# Reading a minibinder's interface with an ArnR1-like protein

The starting design is a 79-residue minibinder that lays two helices against a largely helical surface of its target, an ArnR1-like winged helix-turn-helix domain-containing protein from Nitrososphaerota. All structures and binding effects here are computed, with none measured.

Target sequence: MKYRSRTDITAQILEAANGGCTKAKIMYRTFLSYVQLRHYFVLLVEKDLLEYDGATQTYKTTDKGHRFIQAYNQIGGFIAARQERRGQQYQRAFKTR

Starting design: SKAEESERLNREFVAMVLEYLRSAFRKLNSLLADARRMRAASGSSEEREELAEEIRETEASIQVARNLLAFALEPSASQ

Predicted structure:
């Protein structure tokens, strides 16, 4: 299984909750255990990145959460562009185990 | 271990955010220098507004990246 940083997992949860999503669907989409997901739900609601709607029993990404996703994607794109320039210089040797 | 790899990935992400912030601050400084030159040269109102918007966008990007950095620097509770 591929390891994910806390920030990677957060971005995945916020993307899954875009437009409103149940806990079960977010858990399925992010491959998190119930205990892990509950931890993140508490954290993300406290930080106003995610909001809970008791009437529909769904979690929805806030405007602040969308800006978090945008920043996350911008940084990823910036870094990928820098790595592509390095790749053009052929500095990357192929690694096998 | 899984915990060690997770912390390594988190440190790598922090490094990426810092690199992004350095670039954003350089862009902001350049835009502010352009703004000073435009005031001296009496640039058009459209040019002034476009530059002001780019400055606001760069400042907003810096702020959200700072918030992302703060999030990434918080101690992990589940290691």

Along the binder's first helix, Leu9 rests on target Tyr3 and Arg4, Phe13 on Thr7 and Tyr72, and Tyr20 on Gln74, Ile75 and Phe78. From the second helix, Phe71 nestles among target Arg6, Thr10, Leu43, Leu44, Lys47 and Phe68.

Changes always name binder positions. Each mutant is made from, and compared with, the incumbent, the best design so far.

## The first helix and target Arg82

If K2R and E19R were made, would you call the result a stronger or weaker binder?

Prediction: Weaker. Binder Lys2 lies against target Tyr3, and Glu19 forms a salt bridge with target Arg82. The mutant has no reliable pose. Replacing that attraction with like charges may hurt, though the two changes cannot be separated.

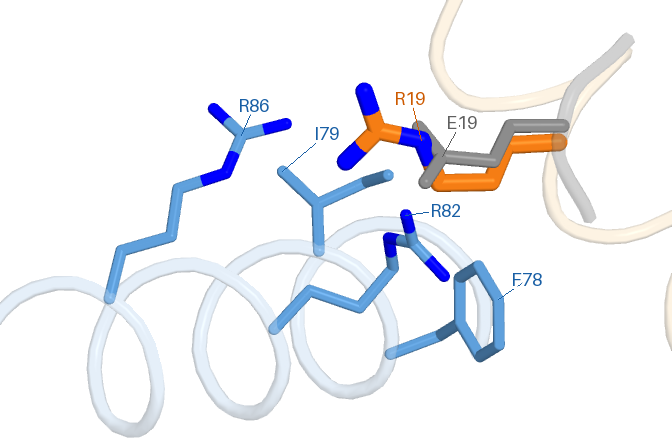
E19R overlaid on the earlier pose near target Phe78 and Arg82, with the old side chain gray, the new one orange and target residues blue. The close-ups each come from a single predicted structure, whose polar contacts are dashed; the description keeps to bonds found in a majority of the models.

How would F13L, E19W and Y20W change the binder's engagement with the target?

Prediction: They weaken it. No trustworthy pose emerges. The mutant gives up the ring on target Tyr72, the salt bridge to Arg82 and the tyrosine that hydrogen-bonds to Gln74, and any of these could matter.

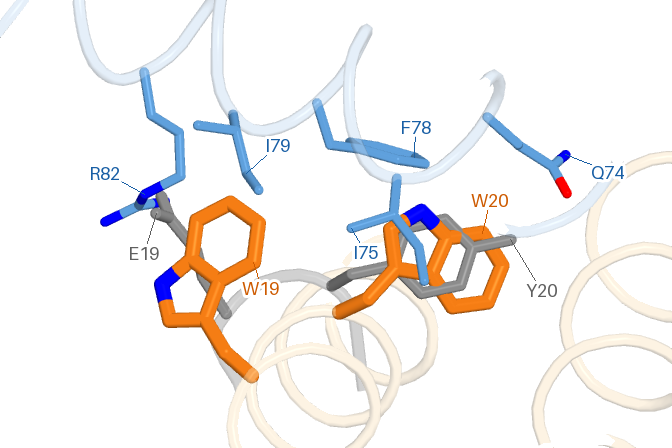
Y20W and E19W beside target Gln74, Ile75, Phe78 and Arg82.

## The second helix and target Phe68

Which better describes the mutant with E19R and V64H: a stronger binder than the incumbent, or a weaker one?

Prediction: A weaker one. Binder Val64 sits against target Arg67 and Ala71, but histidine's contacts are unknown because the pose is uncertain. The salt bridge is again removed, a possible contributor.

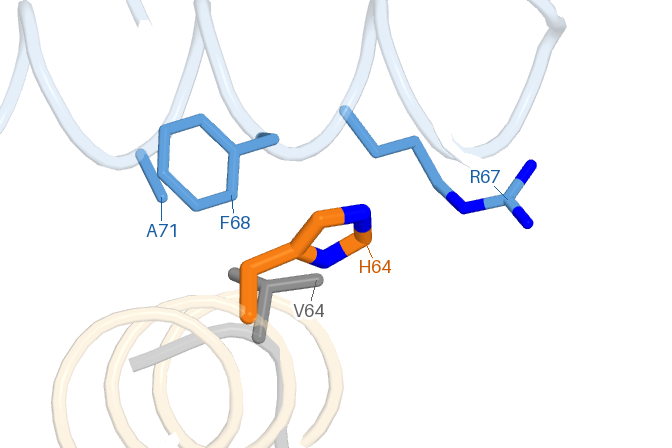
V64H overlaid on the earlier pose by target Arg67, Phe68 and Ala71.

What happens to binding with V64H and L68V?

Prediction: It likely goes up sharply, and this mutant becomes the incumbent. Binder His64 keeps target Arg67, while Val68 keeps Phe68 and reaches Ile75; both let go of Ala71. The shorter valine may let the helix seat better. Since V64H also appears in the previous, weaker mutant, histidine is no guarantee by itself.

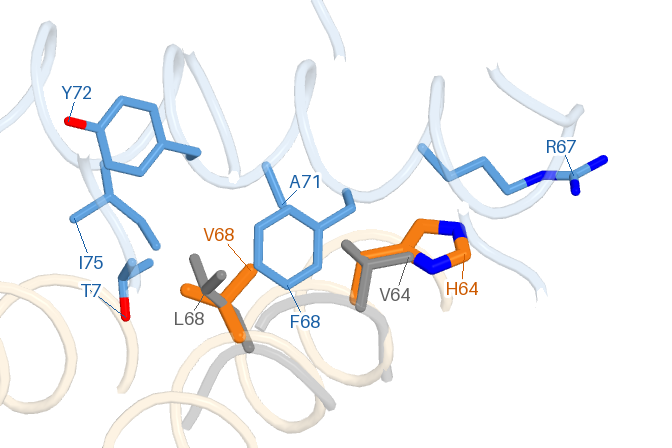
L68V and V64H facing target Arg67, Phe68, Ala71 and Ile75.

## Charges and packing along the helices and tail

If K2R and E19R were made on this new incumbent, would the result be stronger or weaker?

Prediction: Neither; comparable to before, so the incumbent stays. Binder Arg2 retains target Tyr3. Position 19 trades its salt bridge and its contact with target Ile79 for packing on Phe78 and Arg82, despite the like charge. The same pair was costly earlier, so its effect appears to depend on the rest of the interface.

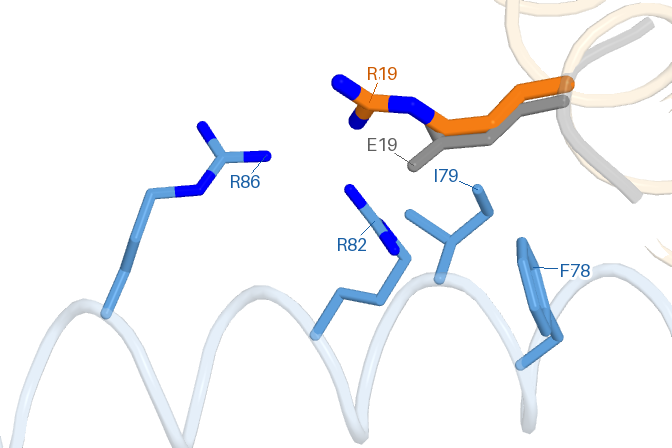
E19R among target Phe78, Ile79 and Arg82.

How would L9K and M16K change engagement?

Prediction: They weaken it greatly. Binder Leu9 covers target Tyr3 and Met16 covers Ile79; with lysines, no dependable pose remains. Putting charges into these nonpolar contacts probably costs water interactions that the target cannot repay.

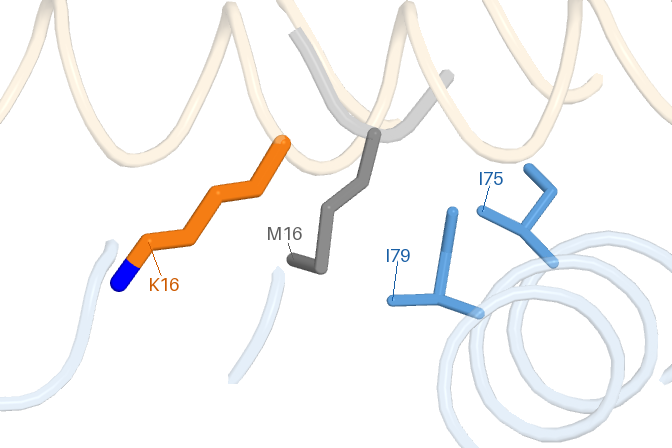
M16K overlaid on the earlier pose near target Ile75 and Ile79.

Is the mutant with A72N and E74Q a stronger binder than the incumbent, or a weaker one?

Prediction: A much weaker one, with no clear placement. Binder Ala72 just grazes target Arg6 and Thr7, and Glu74 pairs with Lys47. Asparagine may crowd its neighbors, and neutral glutamine cannot form the salt bridge.

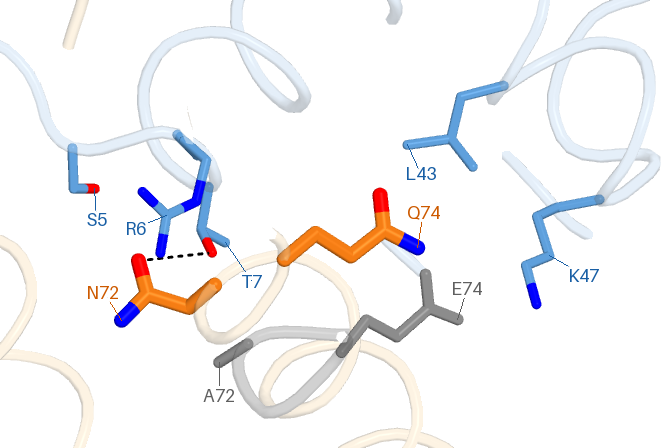
A72N and E74Q near target Arg6, Thr7 and Lys47.

What happens to binding with L9M and S76F?

Prediction: It likely stays put, and neither change is kept. The binder does adopt a different pose: position 9 leaves target Tyr3 for Val42, Leu43 and Glu46, while position 76 exchanges a hydrogen bond to Arg6 for packing on Leu49 and Lys64. A similar outcome can hide a different interface.

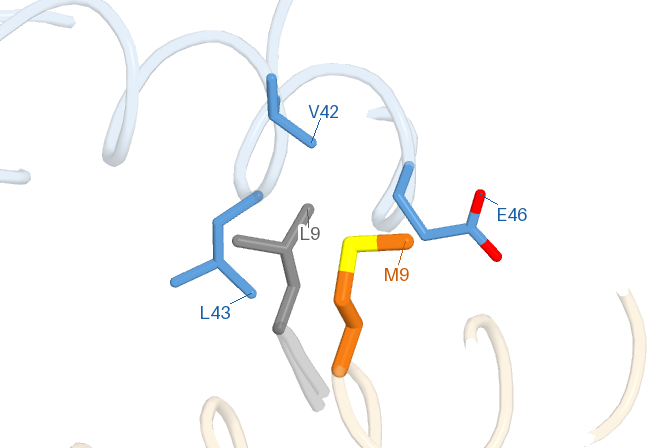
L9M by target Val42, Leu43 and Glu46, with the old binder laid onto the new pose.

If V17S, E19R and A24R were made, would you expect a stronger or weaker binder?

Prediction: Stronger, and all three pass into the new incumbent. Binder Ser17 only brushes target Ile75, where valine packed, and binder Phe13 now reaches that residue. Arg19 swaps the salt bridge for a like charge near target Arg82, and position 24 has no lasting contact before or after. Shrinking position 17 may make room for Phe13, but the contacts do not fully explain the gain.

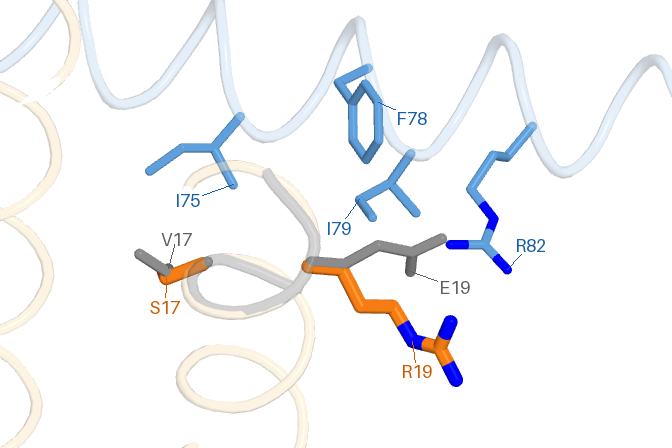
E19R and V17S alongside target Ile75, Phe78, Ile79 and Arg82.

## The edges of the interface

How would S23V and H64Y change engagement?

Prediction: They leave it essentially unchanged, so the incumbent holds. Binder Val23 meets target Phe78 as serine did, and Tyr64 meets Arg67 as histidine did. Binder Met16 and Arg19 gain packing on Phe78, and Met16 on Arg82, without evident benefit.

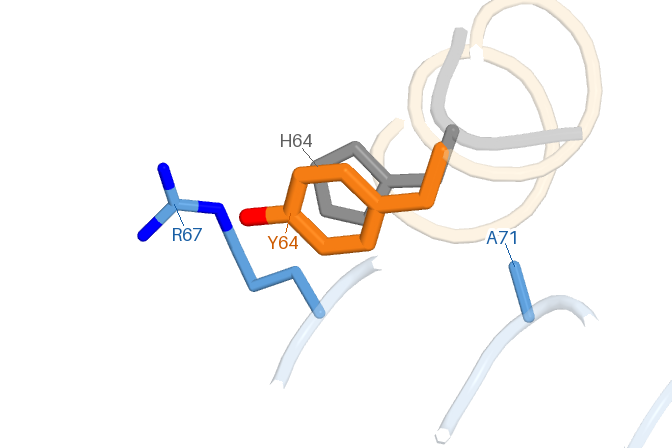
H64Y beside target Arg67 and Ala71.

Which describes the mutant with E5D and S61A: stronger than the incumbent, or weaker?

Prediction: Neither; it binds equivalently and is set aside. The shorter acid at binder position 5 still lies on target Tyr3, and position 61 still only skims Gln74. Modest changes seem tolerated at these edges.

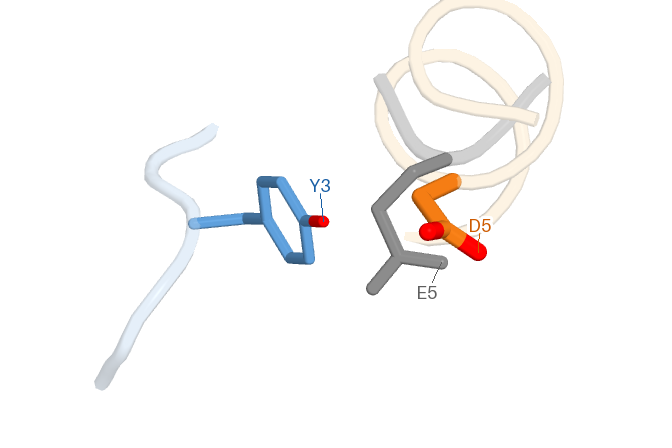
E5D against target Tyr3.

## Around target Thr7 and Ile75

What happens to binding with R8H, L9Y and Y20L?

Prediction: It likely falls steeply, and the pose becomes unreliable. Binder Arg8 has no persistent partner, but Leu9 now fits against target Met1, Tyr3, Arg4 and Ser5, where tyrosine may be too large. Leucine at 20 also cannot supply the side-chain hydrogen bond to target Gln74.

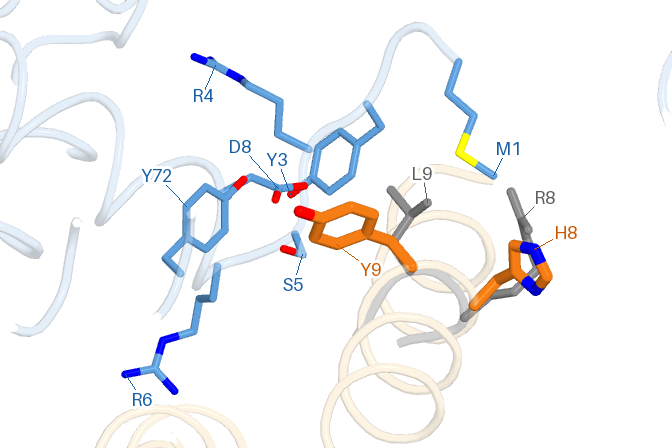
L9Y and R8H overlaid on the earlier pose near target Met1, Tyr3, Arg4 and Ser5.

If S17M and V68W were made, would the binder be stronger or weaker?

Prediction: Far weaker, without a credible pose. Binder Ser17 and Val68 both face target Ile75, and Val68 also meets Phe68. Enlarging both plausibly overfills the space between the helices.

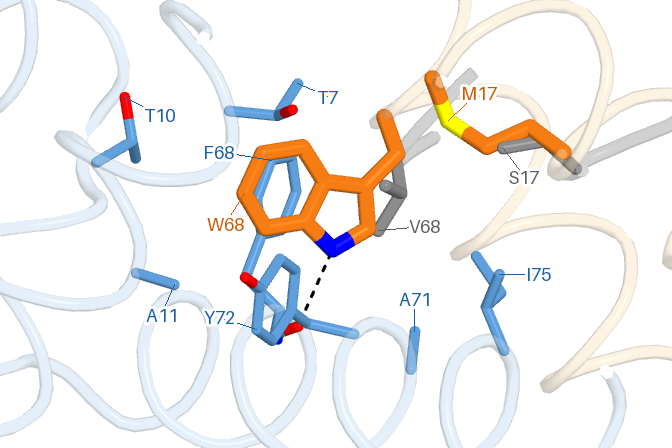
V68W and S17M near target Phe68, Tyr72 and Ile75.

How would Y20W and V68L change engagement?

Prediction: They weaken it. Binder Trp20 keeps the packing on target Gln74, Ile75 and Phe78 but loses the hydrogen bond. Leu68 leaves Ile75 and spreads over Thr7, Phe68, Ala71 and Tyr72, while target Phe78 gains binder Arg19 and loses Ser23. Wider contact need not mean better fit. The result agrees with a preference for valine at 68, though the lost hydrogen bond could also explain it.

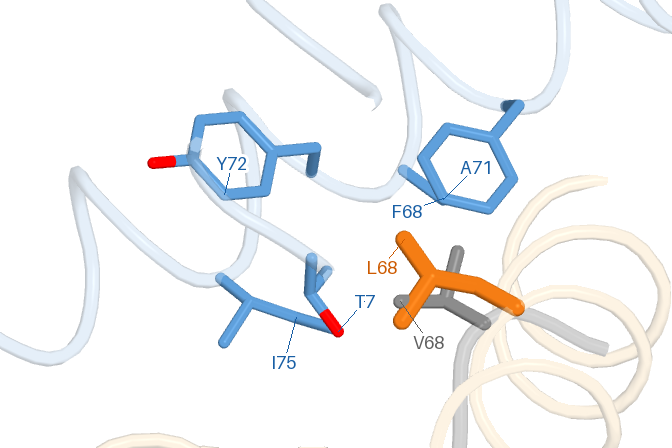
V68L among target Thr7, Phe68, Ala71, Tyr72 and Ile75.

Is the mutant with S17V, A72L and E74W stronger than the incumbent, or weaker?

Prediction: Much weaker, and its placement is uncertain. Binder Ser17 lightly touches target Ile75, and Ala72 lightly touches Thr7. Valine at 17 was accommodated earlier, so suspicion falls more on bulk at 72 or the lost salt bridge from Glu74 to target Lys47.

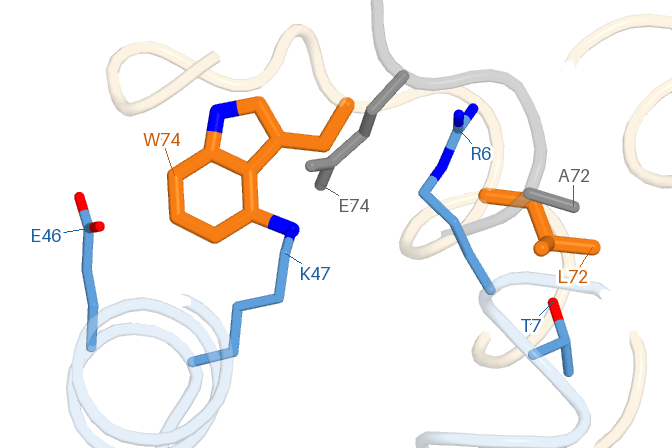
E74W and A72L near target Arg6, Thr7 and Lys47.

What happens to binding with F13Y, A65L and A77S?

Prediction: It likely drops a long way, with no settled pose. Binder Phe13 lies among target Thr7, Tyr72 and Ile75, Ala65 grazes Ala71 and Ile75, and Ala77 has no regular partner. A buried hydroxyl at 13 or crowding at 65 could be responsible.

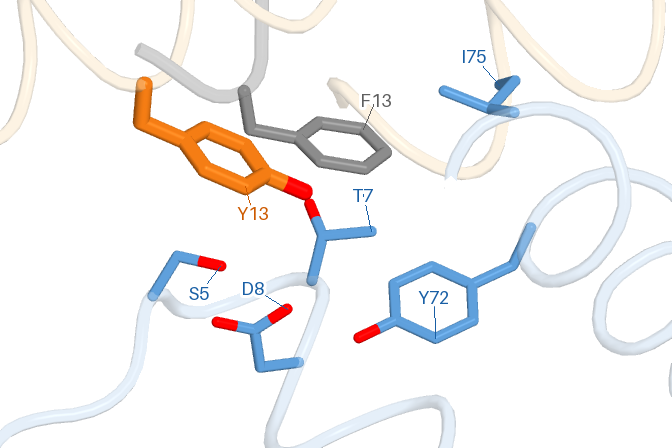
F13Y overlaid on the earlier pose among target Thr7, Tyr72 and Ile75.

## The whole interface

The best design overall carries V64H and L68V together with V17S, E19R and A24R. It is predicted to bind far better than the start, with a confidently modelled interface.

Final design: SKAEESERLNREFVAMSLRYLRSRFRKLNSLLADARRMRAASGSSEEREELAEEIRETEASIQHARNVLAFALEPSASQ

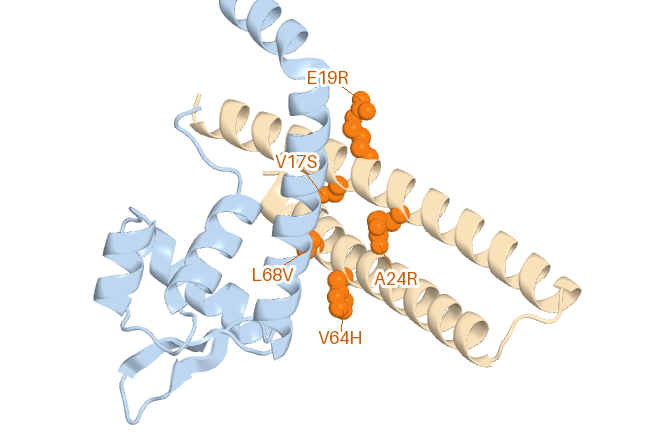
The final complex, with the target pale blue, the binder pale orange and side chains differing from the start as orange spheres.

What does this target want? The predictions favor a nonpolar core: binder Leu9 on the target's N-terminal stretch, Phe13 and Val68 around Ile75, Met16 on Ile79, and Phe71, never varied, among Leu43, Leu44 and Phe68. They favor keeping the polar links from binder Tyr20 to target Gln74, Glu74 to Lys47 and Ser76 to Arg6. Binder positions 5, 23, 61 and 64 allow some variety, and the salt bridge to target Arg82 appears dispensable once His64 and Val68 are present.

Every mutant combines changes, so single-position preferences remain inferences. With that caution, the predictions favor small side chains at binder positions 17, 65, 68 and 72, and argue against lysines at 9 and 16, extra bulk in the core, and replacing Phe13, Tyr20 or Glu74.